Interviewer: A leucine stands out from a helix at the centre of this site, near a pair of aspartates. The target is a response regulator receiver protein from Roseiflexus, and its partner is an 89-residue minibinder.

The target sequence is: MTPHILIVEDSRTQALRFQLELQRCGARVDIARDGIQGWECARALRPTAIVLDIDLPGIDGYTLCQRLKQEPATSAVPIIMLTHREDARSAQTGLEAGADDYIPKDEFAEQNLIESLRALGVLTQT

The starting binder is: MSDSDKKAIISFLFALRREERIYKDEEDREQLEKMAEILLSFLNDEIDVPEAIKEAGELIKEVKNEKIKEFFNEIYEFLVKVLEKELSQ

The two are predicted to dock like this:
Amino acid sequence: MTPHILIVEDSRTQALRFQLELQRCGARVDIARDGIQGWECARALRPTAIVLDIDLPGIDGYTLCQRLKQEPATSAVPIIMLTHREDARSAQTGLEAGADDYIPKDEFAEQNLIESLRALGVLTQT
Amino acid sequence: MSDSDKKAIISFLFALRREERIYKDEEDREQLEKMAEILLSFLNDEIDVPEAIKEAGELIKEVKNEKIKEFFNEIYEFLVKVLEKELSQ
Repeated sequence: MTPHILIVEDSRTQALRFQLELQRCGARVDIARDGIQGWECARALRPTAIVLDIDLPGIDGYTLCQRLKQEPATSAVPIIMLTHREDARSAQTGLEAGADDYIPKDEFAEQNLIESLRALGVLTQT
Repeated sequence: MSDSDKKAIISFLFALRREERIYKDEEDREQLEKMAEILLSFLNDEIDVPEAIKEAGELIKEVKNEKIKEFFNEIYEFLVKVLEKELSQ
């Protein structure tokens, strides 16, 4: 089965950055540009994983993660937070919201995202 | 505890959560949950690092799954390093 990844990210540049890398790994990618669209898309598409920015217009990423984990249709879907927030408190808040990983948007973010998705069984090892 | 040490603990907690998705055996999952509880208690200042080391060490003695034991030993070694930094100051 082709992995289907939903990216929830309001920045066009950031969304494209990660979309291209995931497509190179053989994934189908859809993009939602705010938290409300992210919620609607996750439920409609039932993706194999969600990559979620925290700083979103509408519903913020922590709130979106919590709702998705509480919703039976999406509660089993792995959610990786991808964010400019690099402090311990922000990462702990992501853990408490139910995220399956938390990745800073630094120069290694693309590789770290791929490795996280492989560890979660979403992408195949190569 | 430094911001760097807190981030490392949180990274271990995320890794424990991912491991729980992989293992089907109830005992394996229960042991992963117990280690997560130890680390969370330490992160929240509910126990200190000597107590975290003691509890992790006792849990490791009960672990039969070799991959889980290996992972728990990594966590244990990290906690020992945190203690060593505190004692050297």

How do they meet?

Designer: The structures and outcomes here all come from computer prediction, with nothing measured in an experiment. The binder's first helix runs from the target's Ala88, past that leucine, Leu95, to Asp100 and Asp101. Its second helix reaches the target's Gln92.

Interviewer: What happens with F14I/R17H?

Designer: The binder's Phe14 lies against target Leu95 and the stretch from Ala99 to Tyr102, while its Arg17 hydrogen-bonds to the backbone of Leu95 and Ala99. The pair is predicted to impair binding severely. The binder has no reliable placement, perhaps because both side chains lose reach, though their effects cannot be separated here.

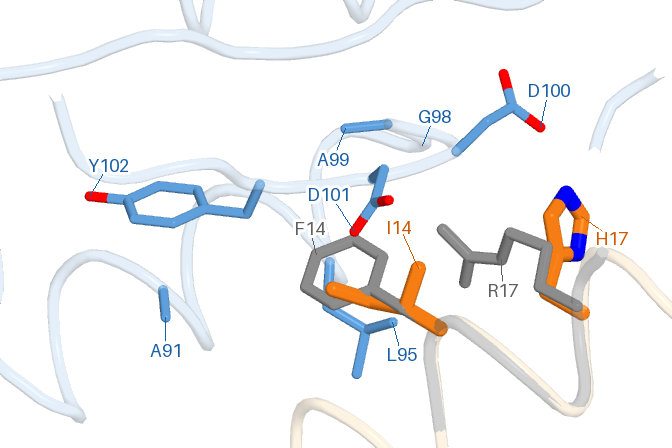
F14I/R17H laid onto the earlier pose, with old side chains in gray, new ones in orange, and target residues including Leu95, Ala99 and Tyr102 in blue. Only one of the repeated predictions is pictured each time, with dashes for its possible hydrogen bonds; the text follows the consensus of the predictions, so the two can differ.

Interviewer: And D3E, at the start of the first helix?

Designer: The binder's Asp3 hydrogen-bonds to the backbone of target Ala88. This substitution is predicted to improve binding, and the design becomes the running best. Glu3 keeps the bond, while binder Lys6 loses contact with Ala88. The longer side chain may reach the backbone more comfortably.

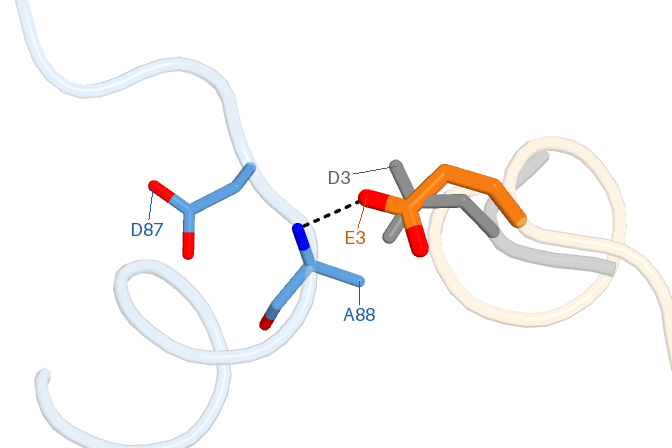
D3E beside target Asp87 and Ala88.

Interviewer: What does K7R/L13E do on top of that?

Designer: The binder's Lys7 bonds to the backbone of target Glu86 and touches Asp87 and Ala88, and its Leu13 rests on target Leu95. The design is predicted to impair binding greatly, leaving no dependable arrangement of the complex. A carboxylate facing a leucine is a plausible cause, but neither substitution is isolated.

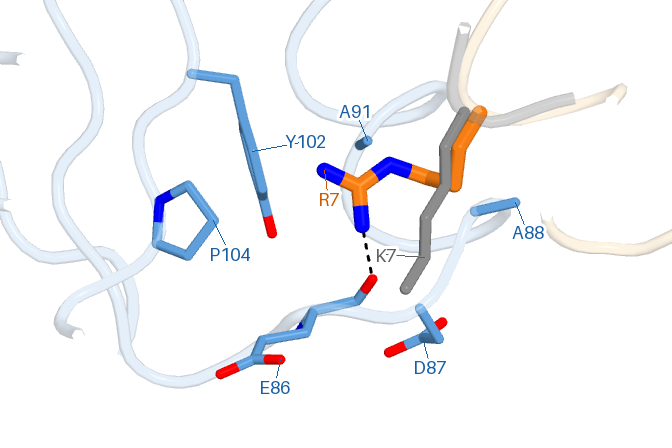
K7R near target Glu86, Asp87 and Ala88.

Interviewer: How about I9V?

Designer: The binder's Ile9, also in the first helix, has no lasting contact with the target. Predicted binding is essentially unchanged, so Ile9 stays. Valine makes no lasting contact either, which probably explains why trimming a carbon matters little.

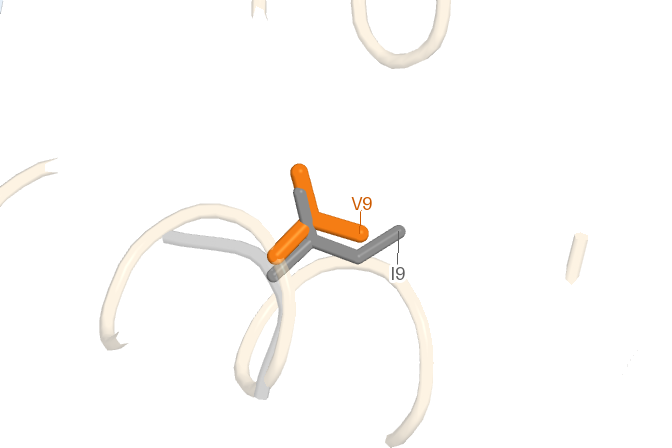
I9V, with no target residue close enough to draw.

Interviewer: What comes of K7N/I22Y?

Designer: The binder's Lys7 lies along target Glu86 to Ala88, and its Ile22 grazes target Ala119. Together the substitutions are predicted to impair binding sharply. Asn7 retains only the Ala88 contact, and Tyr22 finds no stable partner on the target. Either the lost backbone bond or tyrosine's bulk could be responsible.

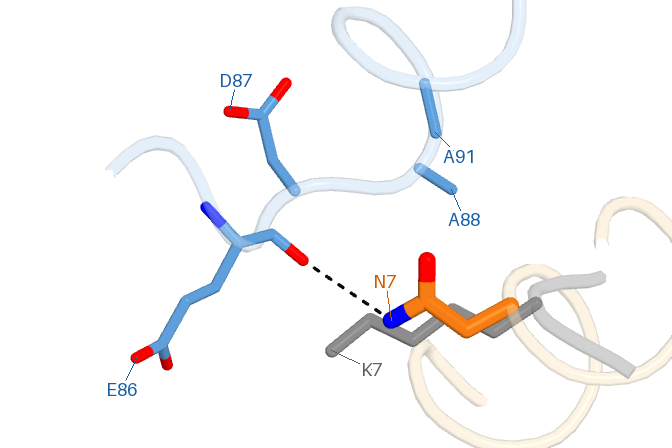
K7N with target Glu86, Asp87, Ala88 and Ala91.

Interviewer: And L13F/R18P?

Designer: The binder's Leu13 meets target Leu95, while its Arg18 forms a salt bridge with target Asp101 and touches Leu120. This design is predicted to impair binding heavily, and its position on the target is uncertain. Proline removes the charge and cannot donate a helical backbone hydrogen bond, so it may distort the helix, though phenylalanine may contribute too.

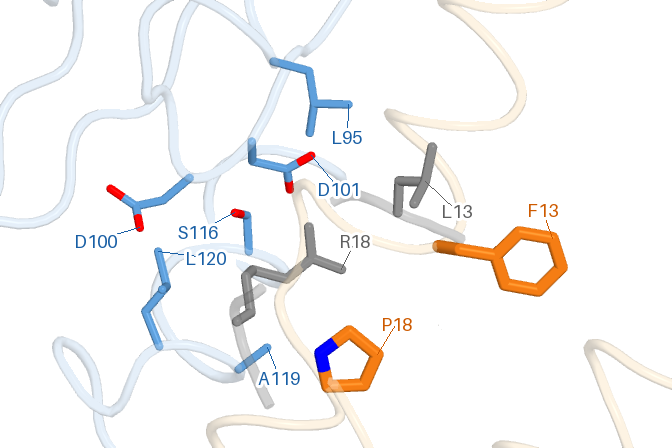
L13F/R18P laid onto the earlier pose, near target Leu95, Asp101 and Leu120.

Interviewer: What about E3V/R17A?

Designer: Both binder residues bond to the target's backbone, Glu3 at Ala88 and Arg17 at Leu95 and Ala99. Replacing them is predicted to impair binding drastically, and no trustworthy complex emerges. Neither new side chain can hydrogen-bond, so the helix may lose its hold at both places.

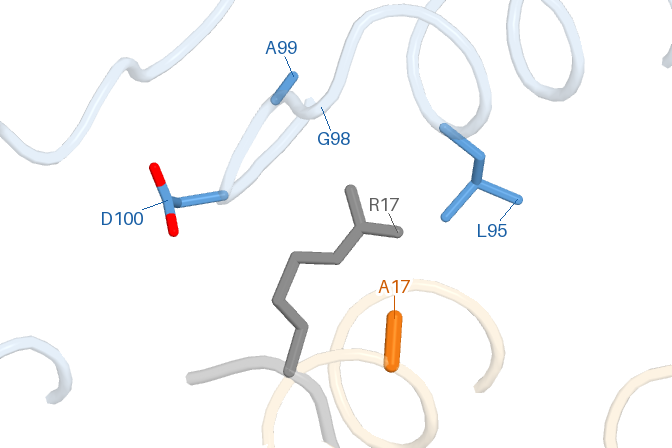
R17A beside target Leu95, Gly98, Ala99 and Asp100.

Interviewer: How does K7L/R18K fare?

Designer: The binder's Lys7 has its backbone bond to target Glu86, and its Arg18 pairs with target Asp101. The design is predicted to improve binding, so both substitutions join D3E in the running best. Leu7 touches only Ala88, which binder Lys6 now meets again. Lys18 keeps the salt bridge and the Leu120 contact, and adds a hydrogen bond to target Ser116. The gain could come from that bond, from a nonpolar partner for Ala88, or from both.

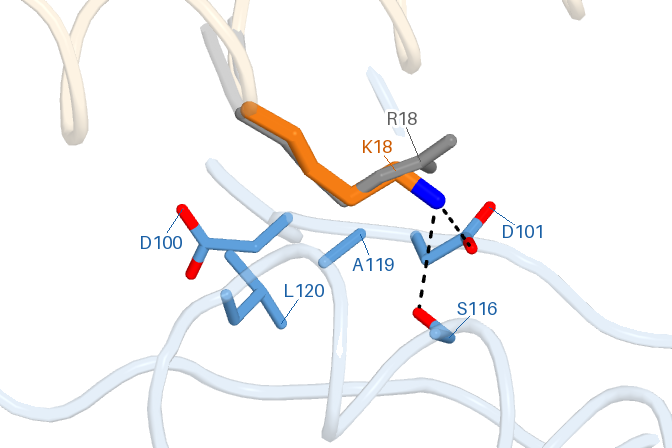
R18K among target Asp101, Ser116 and Leu120.

Interviewer: What does L16A/N65K change?

Designer: Neither Leu16, in the binder's first helix, nor Asn65, in one of its loops, consistently touches the target. Binding is predicted to stay about level, and the pair is not kept. The new residues also stay off the interface, the likely reason.

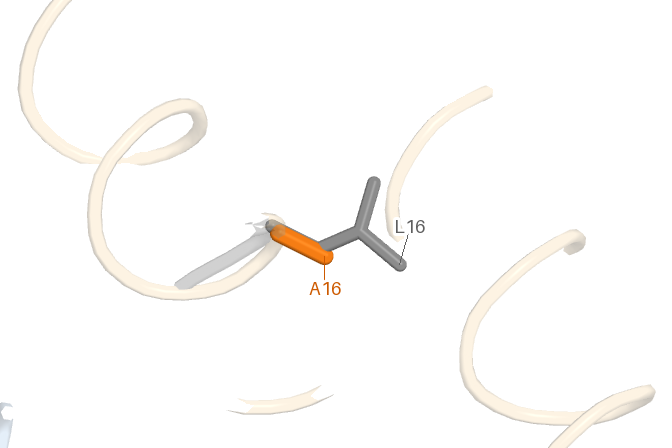
L16A, with no target residue within drawing distance.

Interviewer: And L13F by itself?

Designer: The binder's Leu13 sits against target Leu95. Even alone, this substitution is predicted to impair binding greatly. Phe13 still touches Leu95, and binder Lys6 and the backbone of binder Leu43 gain hydrogen bonds to target Gln92. However, binder Arg17 loses its contact with Leu95 and its backbone bonds there and at Ala99. The ring may crowd out this arginine, one helical turn away.

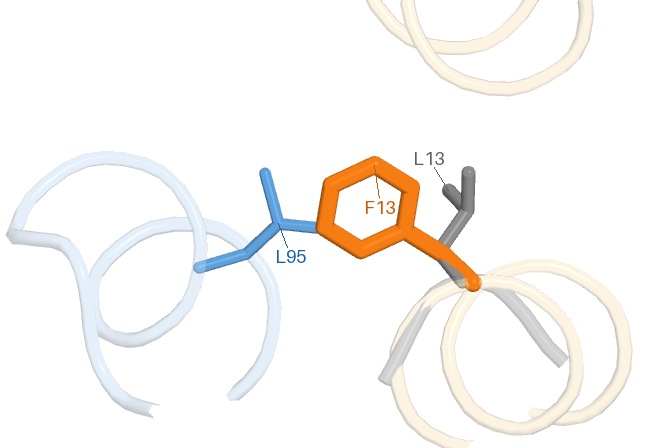
L13F next to target Leu95.

Interviewer: What happens with L7H?

Designer: The binder's Leu7 leans on target Ala88. Histidine is predicted to impair binding. It touches target Asp87 and Ala88 and bonds to the backbone of Glu86 and Ala88, but binder Glu3 and Lys6 no longer nestle against Ala88. The new hydrogen bonds apparently fail to repay the disturbance to those neighbours.

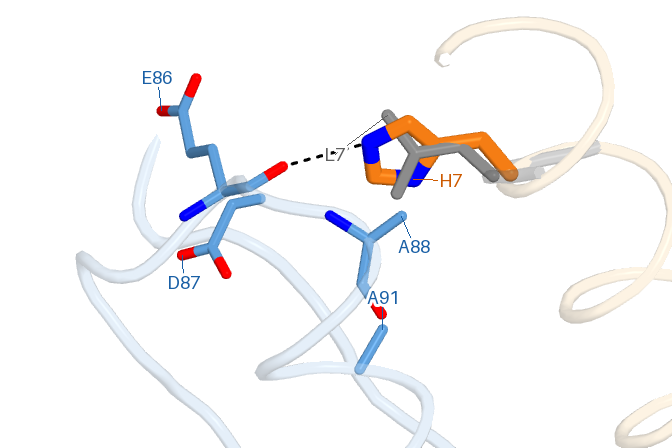
L7H alongside target Glu86, Asp87 and Ala88.

Interviewer: And K6R, next door?

Designer: The binder's Lys6 also contacts target Ala88. Predicted binding holds about steady, and lysine stays. Arginine makes the same contact, presumably because it too is long, flexible and positively charged.

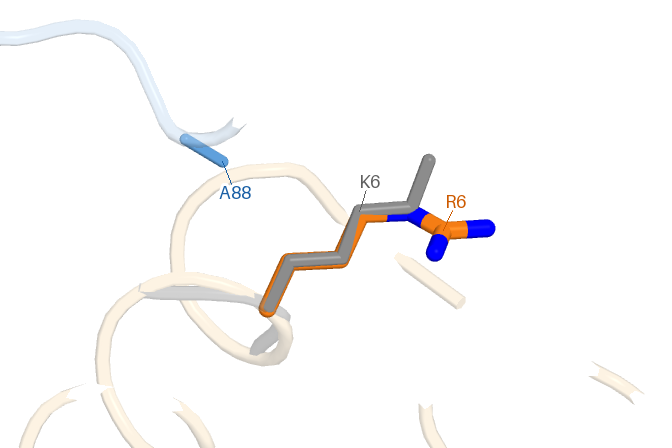
K6R beside target Ala88.

Interviewer: How about L13V/R21Y?

Designer: The binder's Leu13 covers target Leu95. Its Arg21 forms a salt bridge with target Asp100, bonds to the backbone of Ala76 and touches Pro78, although it sits near the target's positive Lys69. The pair is predicted to impair binding severely. Val13 still reaches Leu95, and Tyr21 hydrogen-bonds to Lys69 and Asp100, but the salt bridge and Ala76 bond disappear, and binder Leu43 leaves target Gln92. Those losses may outweigh any relief of charge repulsion, though each substitution's share is unknown.

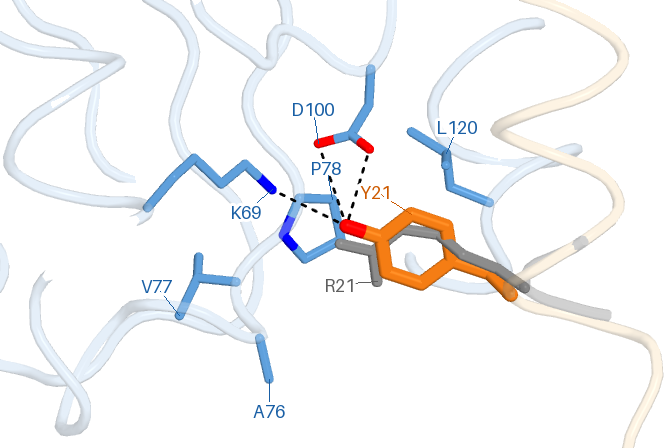
R21Y among target Lys69, Ala76, Pro78 and Asp100.

Interviewer: What does K6I do?

Designer: The binder's Lys6 touches only Ala88 on the target. Isoleucine there is predicted to impair binding greatly. It keeps that contact, so the contacts do not explain the result. Since arginine is tolerated, charge or an unbranched stem may matter.

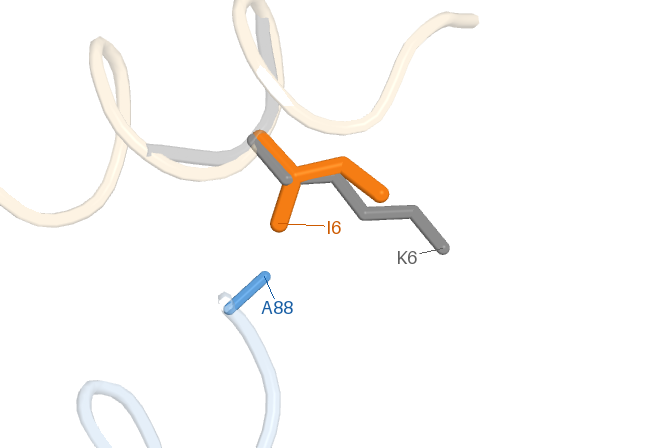
K6I next to target Ala88.

Interviewer: And R17H alone?

Designer: The binder's Arg17 lies over target Leu95 and bonds to the backbone there and at Ala99. The substitution is predicted to impair binding sharply. His17 bonds to target Asp100 instead, and binder Arg21 loses contact with target Pro78. Histidine probably lacks the length and hydrogen-bond donors to bridge those backbone carbonyls.

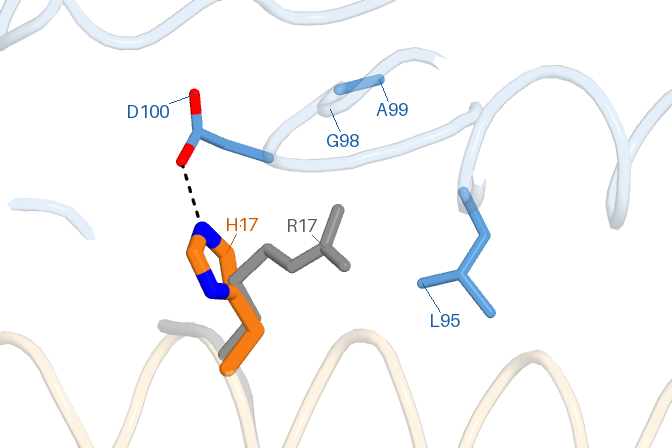
R17H with target Leu95, Gly98, Ala99 and Asp100.

Interviewer: What about I22V?

Designer: The binder's Ile22 just brushes target Ala119. Valine is predicted to leave binding much the same and is not carried forward. It touches target Leu120 instead, seemingly an even trade at the edge of the site.

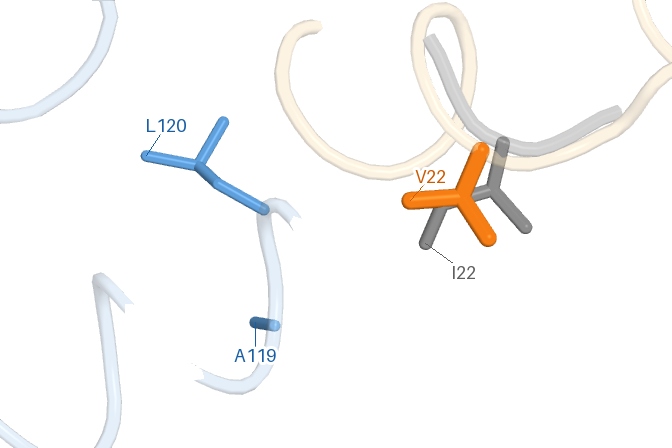
I22V near target Ala119 and Leu120.

Interviewer: And L43T, on the second helix?

Designer: The binder's Leu43 rests against target Gln92. Threonine is predicted to impair binding. It only skims Gln92, probably because it is too short to fill the space.

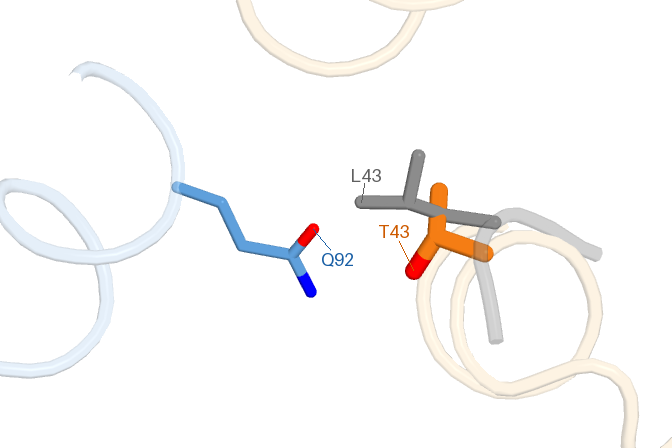
L43T beside target Gln92.

Interviewer: Which design is best overall?

Designer: The one carrying D3E/K7L/R18K. It is predicted to improve binding over the start, and its interface is modelled with confidence.

Its sequence is: MSESDKLAIISFLFALRKEERIYKDEEDREQLEKMAEILLSFLNDEIDVPEAIKEAGELIKEVKNEKIKEFFNEIYEFLVKVLEKELSQ

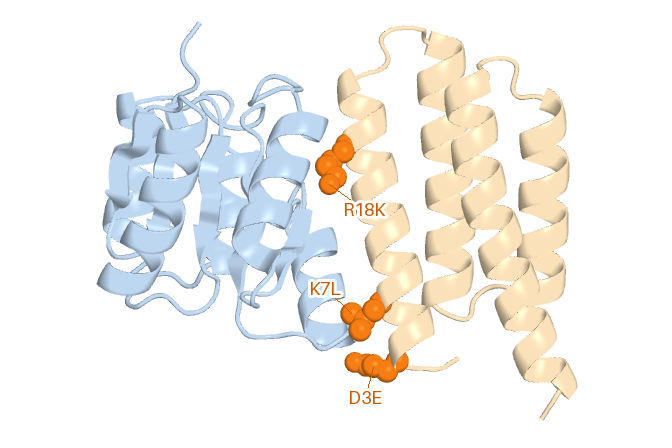
The whole final complex, with the target in pale blue, the binder in pale orange and the D3E/K7L/R18K side chains as orange spheres.

Interviewer: So what does this target want from a binder?

Designer: The predictions favor a helix with a nonpolar middle and charged anchors on either side. Around target Leu95, they favor leucine at binder position 13 and arginine at 17 to hold the target's backbone. Binder Ile10 and Phe14 complete that patch, though neither is changed alone.

Toward the target's Asp101 and Asp100, they favor positive side chains, Lys18 and Arg21, on evidence from paired substitutions. Around target Ala88, they favor glutamate at binder position 3, lysine or arginine at 6, and leucine over histidine at 7. At target Gln92, they favor binder Leu43, alongside the hydrogen bond from Asn44.

The substitutions at binder positions 9, 16 and 65 make little predicted difference, as does valine at 22. The predictions argue against phenylalanine at 13, histidine at 17, isoleucine at 6 and threonine at 43, and less directly against a charge facing Leu95 or a proline within the first helix.